Engineer: A methionine on one helix of our target, the competence protein ComFB from Eubacteriales, lies against a tyrosine and an arginine of this nanobody.

The target sequence is MQIHNVMEDFVLDILDDTLKRMPDFCQCEQCRMDVAALILNDVKPHYVVSEKGYAFSKANLLSRQFKTDLTAEVIKAVMVVSENPRHSKEESVITK

The starting nanobody is EVQLVESGGGLVQAGGSLRLSCVASGIPIEDLYLAWYRQPPGNERDWVATIYGTRIRYADSVKGRFTVSRDNAKNTLYLQMNSLEPEDTATYYCWDLIYDIWGQGTLVTVSS

Predicted starting complex, target first:
Amino acid sequence: MQIHNVMEDFVLDILDDTLKRMPDFCQCEQCRMDVAALILNDVKPHYVVSEKGYAFSKANLLSRQFKTDLTAEVIKAVMVVSENPRHSKEESVITK
Amino acid sequence: EVQLVESGGGLVQAGGSLRLSCVASGIPIEDLYLAWYRQPPGNERDWVATIYGTRIRYADSVKGRFTVSRDNAKNTLYLQMNSLEPEDTATYYCWDLIYDIWGQGTLVTVSS
Repeated sequence: MQIHNVMEDFVLDILDDTLKRMPDFCQCEQCRMDVAALILNDVKPHYVVSEKGYAFSKANLLSRQFKTDLTAEVIKAVMVVSENPRHSKEESVITK
Repeated sequence: EVQLVESGGGLVQAGGSLRLSCVASGIPIEDLYLAWYRQPPGNERDWVATIYGTRIRYADSVKGRFTVSRDNAKNTLYLQMNSLEPEDTATYYCWDLIYDIWGQGTLVTVSS
């Protein structure tokens, strides 16, 4: 058993859902991780060490308001990353 | 609660123009990630245009003919549609990604 920041899981889940609804932005793993890092460095971490602690955190943190607030932060982070991608813009993975 | 209400649809002859409105309530419109979609009769919804902050994007099929604008004082998003063609006939929807909210739609019919 090891200490785990549950925000990594919650942020990635919401990021994936939000990013697929933004097809004009790059869908590659590097851009996905750059967005996740921006968000995770700006949110308060929430550490757990047990499966029960994880389930409790999910039930208490994943409200509709939290999802809405985090979606807004994901959009902002996607905009920042799209201005300065770590790959050329011609290498962008855009769905459509 | 966030709500979106479209208006301005109607019947127009090909080559004509029409302006659609989408009034937001419950949150300042400048804080939303807004899009126009349209659903032609018997078909799925197609993306038309997106506005977020200063970024505006258009589908290729409407580029140069449609213009999106926003009036923050009226909390209203507009879609100015020029040079309308019969294939533009559809129900037009306003949508916000942040709250995942759709308006009720407004019907645009373009006759030849």

Analyst: That is target Met79, counting sequentially along each chain rather than by an antibody scheme. Every structure and binding change here is a computed prediction, not a measurement.

Engineer: What does the binder swap R55W, in CDR2, do?

Analyst: It is predicted to improve binding. Arg55 lay against target Phe25 and Met79; tryptophan keeps both and adds Asp24, while binder Ile98 reaches target Thr68. A broad ring probably suits that greasy pair better than a charged chain. This becomes the parent.

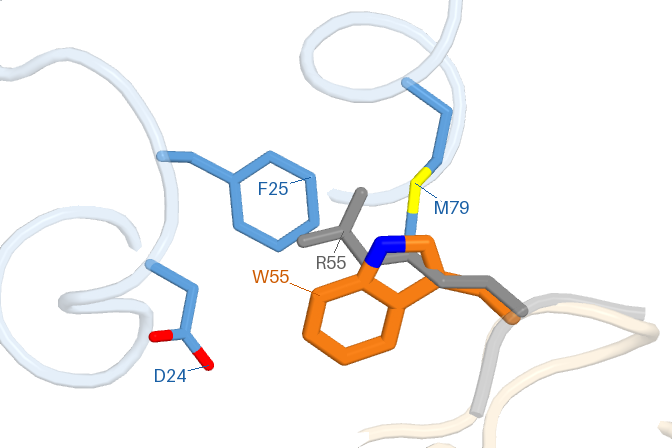
R55W beside target Asp24, Phe25 and Met79, with the old side chain gray, the new one orange and the target blue. The close-ups each come from a single predicted structure, whose polar contacts are dashed; the text goes by what most predictions agree on, which may be fewer bonds.

Engineer: And R57N, L97Q and I98N together?

Analyst: They score far below the parent, with no reliable placement. Binder Arg57 only grazed target Asp24, but in CDR3, Leu97 covered Arg21, Met22 and Ile75, and Ile98 covered Thr68, Ala72 and Ile75. Polar amides plausibly fit this largely nonpolar patch badly.

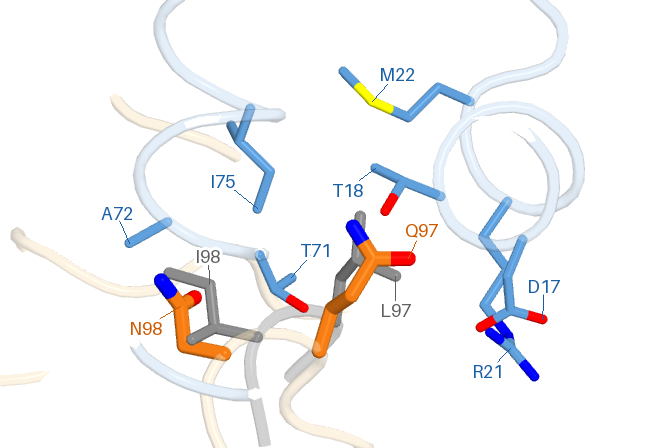
L97Q and I98N near target Arg21, Met22, Ala72 and Ile75.

Engineer: What about Y33K, L97M and I98T?

Analyst: That step is expected to hurt badly, and the docking becomes uncertain. Tyr33, in CDR1, rested on target Met22 and Ile75. All three replaced residues touched Ile75, so a charge and a hydroxyl there may be costly, though no single swap can be blamed.

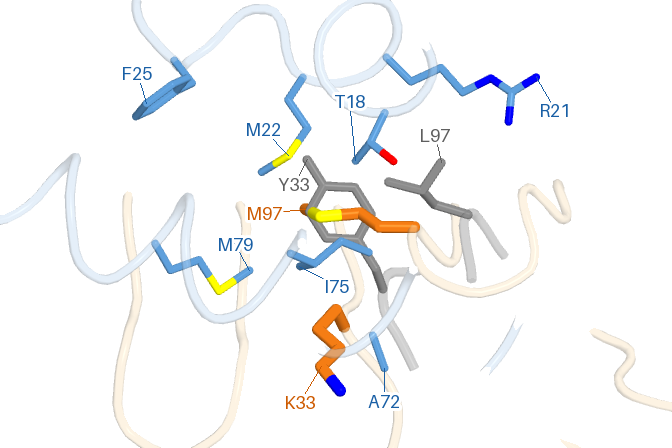
L97M and Y33K around target Met22 and Ile75.

Engineer: Next, Y52I, W55I and I98N?

Analyst: A much poorer predicted binder, with no settled position. Binder Tyr52 lay on target Ile75 and Met79. Shrinking both CDR2 rings while making position 98 polar probably strips away too much nonpolar contact.

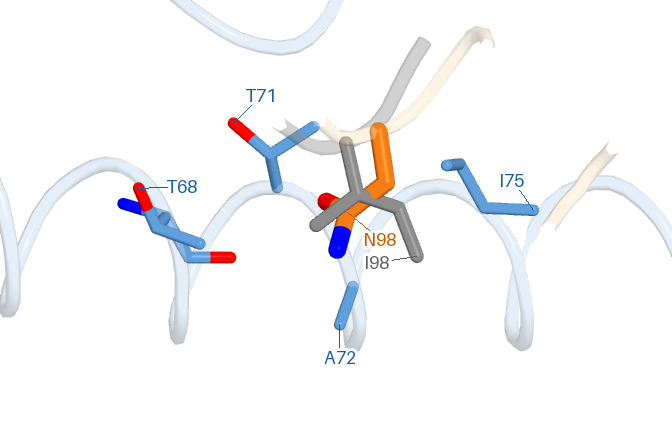
I98N with target Thr68, Thr71, Ala72 and Ile75.

Engineer: How do Y52H, L97T and I101P fare?

Analyst: They are predicted to impair binding severely, leaving the arrangement unclear. Histidine and threonine offer less greasy surface to target Ile75. Binder Ile101 only brushed target Arg64, but proline could distort CDR3.

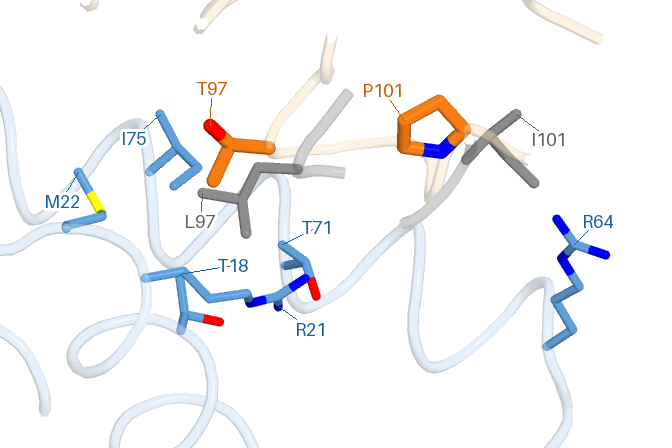
L97T and I101P with target Arg21, Met22, Arg64 and Ile75.

Engineer: And L97A alone?

Analyst: It is predicted to be very damaging, with no dependable docking. A methyl group cannot span target Arg21, Met22 and Ile75 as leucine did, so this parent seems to rely on that bulk.

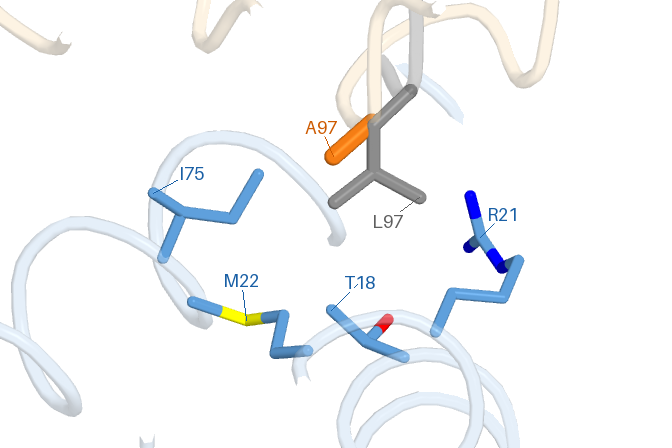
L97A facing target Thr18, Arg21, Met22 and Ile75.

Engineer: What of Y33F, L97T and I101V?

Analyst: Together they score far below the parent and find no convincing fit. The swaps at 33 and 101 are conservative, so I suspect losing leucine's cover of target Met22 and Ile75, though that isn't isolated here.

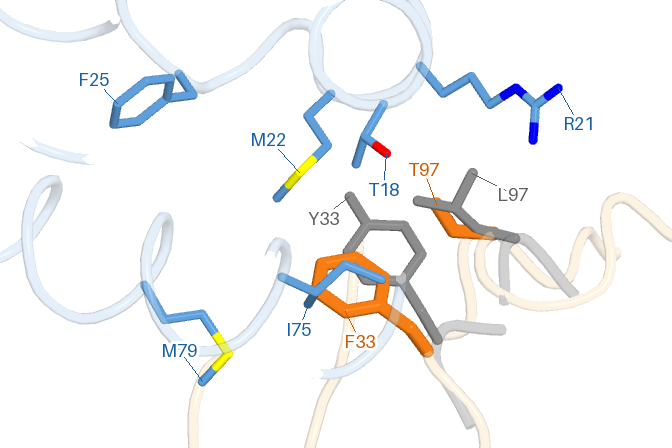
L97T and Y33F near target Arg21, Met22 and Ile75.

Engineer: Then Y99H, in CDR3?

Analyst: It is expected to hurt greatly, and the complex becomes doubtful. Tyr99 leaned on target Thr68. A smaller, more polar ring may support that contact poorly, but this hardly explains so large a drop.

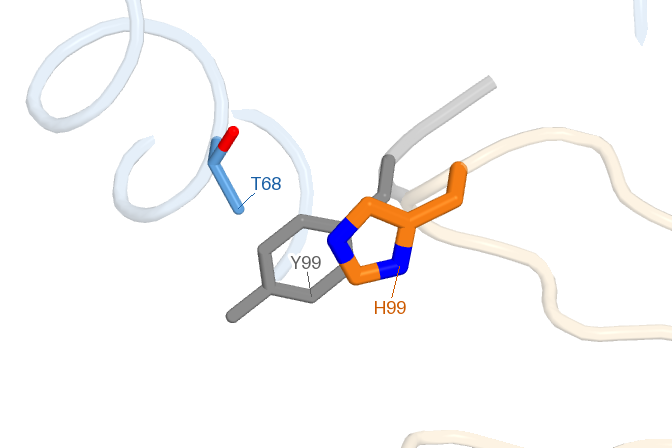
Y99H beside target Thr68.

Engineer: Suppose we combine Y33V, W95Q and L97A.

Analyst: That is a better predicted binder, and the new parent. The nanobody shifts. Val33 touches target Ala72 and Ile75, where tyrosine touched Met22 and Ile75. Gln95 gives up tryptophan's contact with target Arg21, and Ala97 trades leucine's packing for a backbone hydrogen bond to that arginine.

The framework joins in: binder Trp47 makes a backbone hydrogen bond to target Asp24, and binder Asp46 pairs with target Lys96, despite lying near the like-charged Asp24. In CDR2, Tyr52 leaves Ile75 and Met79, and Trp55 leaves Asp24. Since L97A alone scored badly, the smaller residues probably work together to permit this new seating.

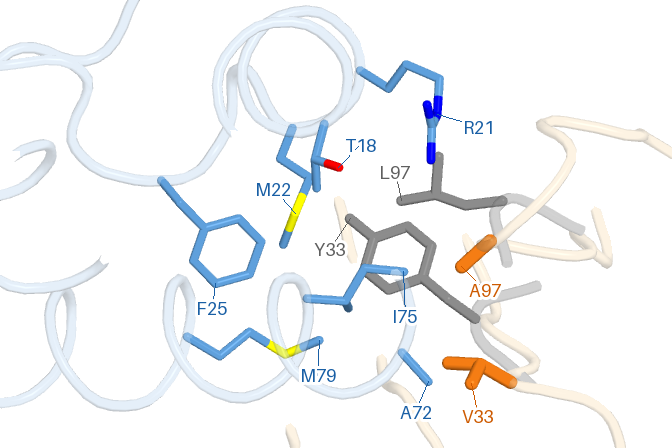
L97A and Y33V with target Arg21, Met22, Ala72 and Ile75.

Engineer: What if we now go back with W55R?

Analyst: The reversal is predicted to impair binding sharply, with no trustworthy placement. Trp55 now lies across target Lys76, Met79 and Val80. Arginine would lose the ring's packing and bring positive charge near the lysine, which may explain it.

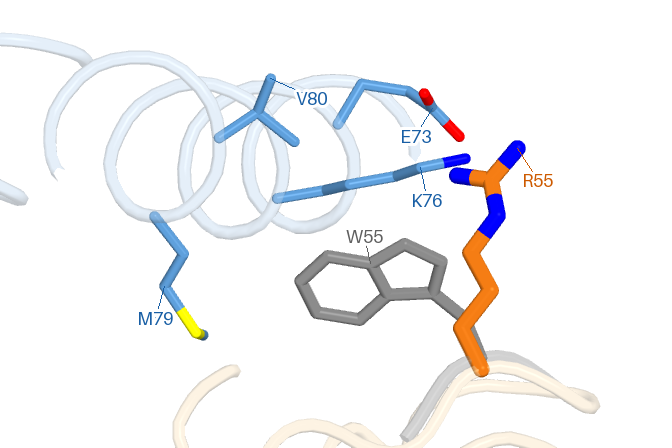
W55R laid onto the parent's pose, with target Glu73, Lys76, Met79 and Val80.

Engineer: And Y99H on this parent?

Analyst: Here it is predicted to be advantageous, and it is carried forward. Tyr99 was hydrogen-bonded to target Thr68, whereas histidine only skims it. The contacts don't explain the gain, but the same swap has opposite outcomes in the two seatings.

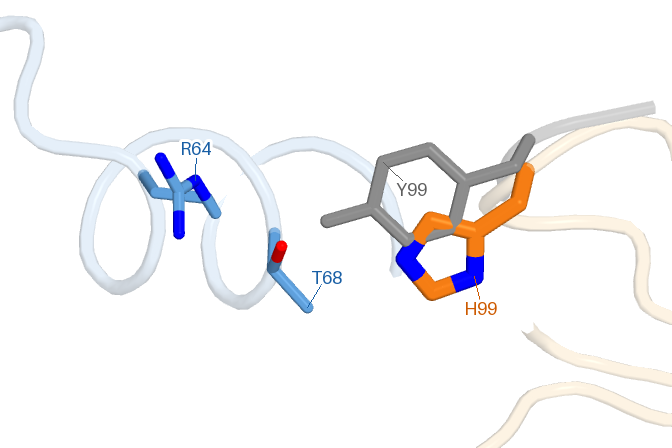
Y99H with target Arg64 and Thr68.

Engineer: How about I56T, in CDR2?

Analyst: It is predicted to be tolerated, scoring about level, so the parent stays. Neither side chain holds a lasting target contact. Binder Trp55 slips off target Val80 and Arg57 off Met79, at no evident cost.

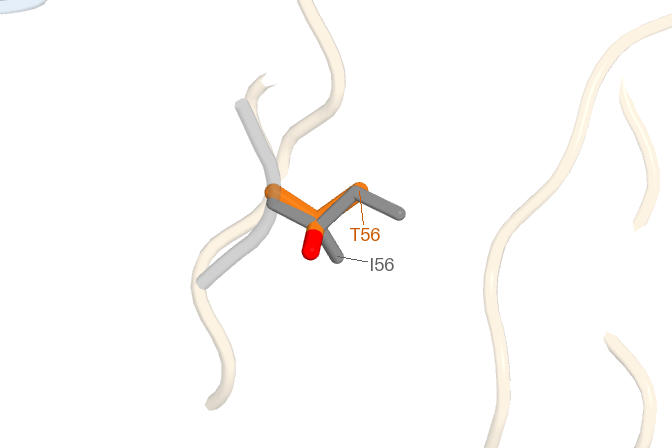
I56T, with no target residue close enough to draw.

Engineer: And Y52D?

Analyst: Predicted binding is essentially unchanged, and the parent stays. Tyr52 lay against target Ala72 and Lys76 and hydrogen-bonded to Glu73. Aspartate forms a salt bridge with Lys76 but sits near the negative Glu73, while binder Val33, Trp55 and Arg57 lose contact with Ile75, Val80 and Met79 respectively. Gains and losses seem to cancel.

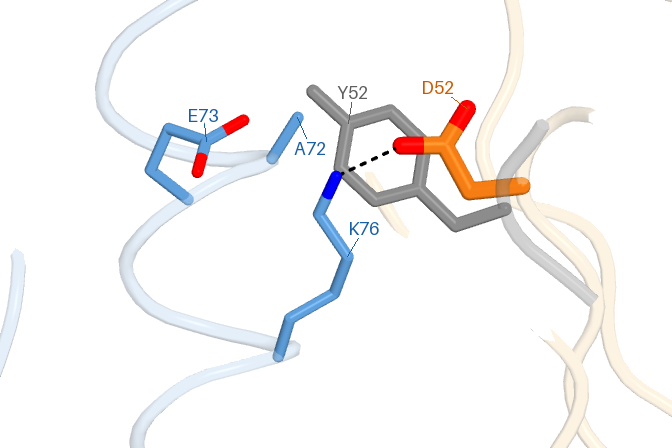
Y52D among target Ala72, Glu73 and Lys76.

Engineer: What about W55R, R57K and A97L?

Analyst: They score far below the parent, without a credible docking. Binder Arg57 touched target Met79 and formed a salt bridge with Glu83, which lysine might not reproduce, and leucine might crowd the backbone bond to target Arg21. But W55R was very damaging alone and could account for the drop.

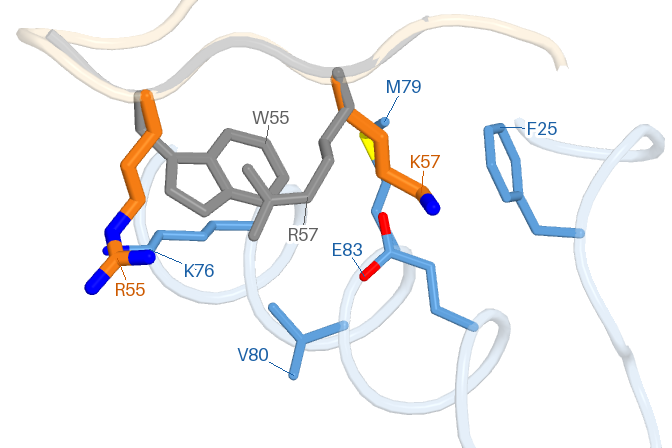
W55R and R57K laid onto the parent's pose, with target Lys76, Met79, Val80 and Glu83.

Engineer: And Y52W, R57Y and D100I?

Analyst: That step is expected to hurt heavily, leaving the binder's position unresolved. It removes tyrosine's hydroxyl from target Glu73, the positive partner of Glu83, and the aspartate resting against target Arg21. These charged residues probably prefer polar partners, though the effects can't be separated.

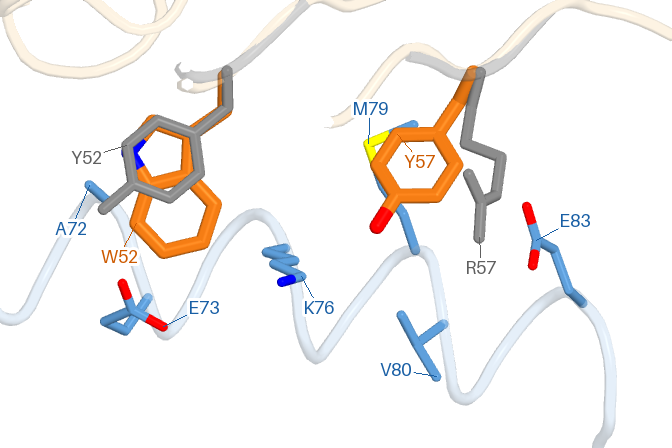
Y52W and R57Y laid onto the parent's pose, with target Glu73, Lys76, Met79 and Glu83.

Engineer: What does V33A do?

Analyst: It makes a far poorer predicted binder. Alanine still touches target Ile75 but loses Ala72, and binder Tyr52 loses its hydrogen bond to Glu73. Valine's branches seem to fill the space against the helix and steady that tyrosine.

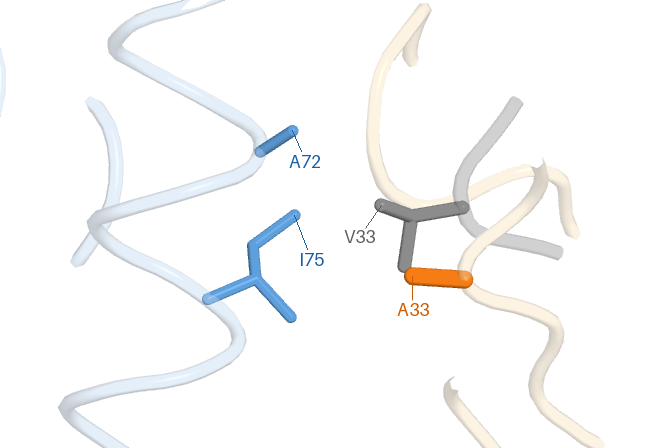
V33A against target Ala72 and Ile75.

Engineer: Which design comes out best, and what does this target want?

Analyst: The one carrying Y33V, R55W, W95Q, L97A and Y99H, which scores far above the start and has a confidently predicted interface.

Its sequence is EVQLVESGGGLVQAGGSLRLSCVASGIPIEDLVLAWYRQPPGNERDWVATIYGTWIRYADSVKGRFTVSRDNAKNTLYLQMNSLEPEDTATYYCQDAIHDIWGQGTLVTVSS

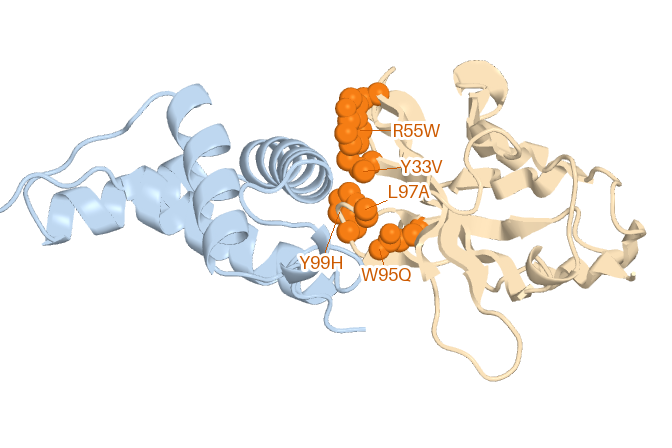
The final complex, with the target pale blue, the binder pale orange and side chains changed from the start as orange spheres.

Analyst: The predictions favor nonpolar cover along the target's helix: binder Val33 on Ala72 and Ile75, Ile98 on Thr68, Thr71 and Ala72, Trp55 on Lys76, Met79 and Val80, and framework Trp47 on Phe25 and Met79. Around that, they favor polar partners: binder Arg57 for Glu83, Asp46 for Lys96, Tyr52 for Glu73 and Asp100 beside Arg21, with backbone bonds to Arg21, Asp24 and Lys96. Most of these were never varied alone.

Position 52 also accepts aspartate, and 56 threonine. Alanine at 97 and histidine at 99 are favored only in the shifted seating. The predictions argue against arginine at 55, trimming Val33 to alanine, and replacing several nonpolar contacts with polar ones at once.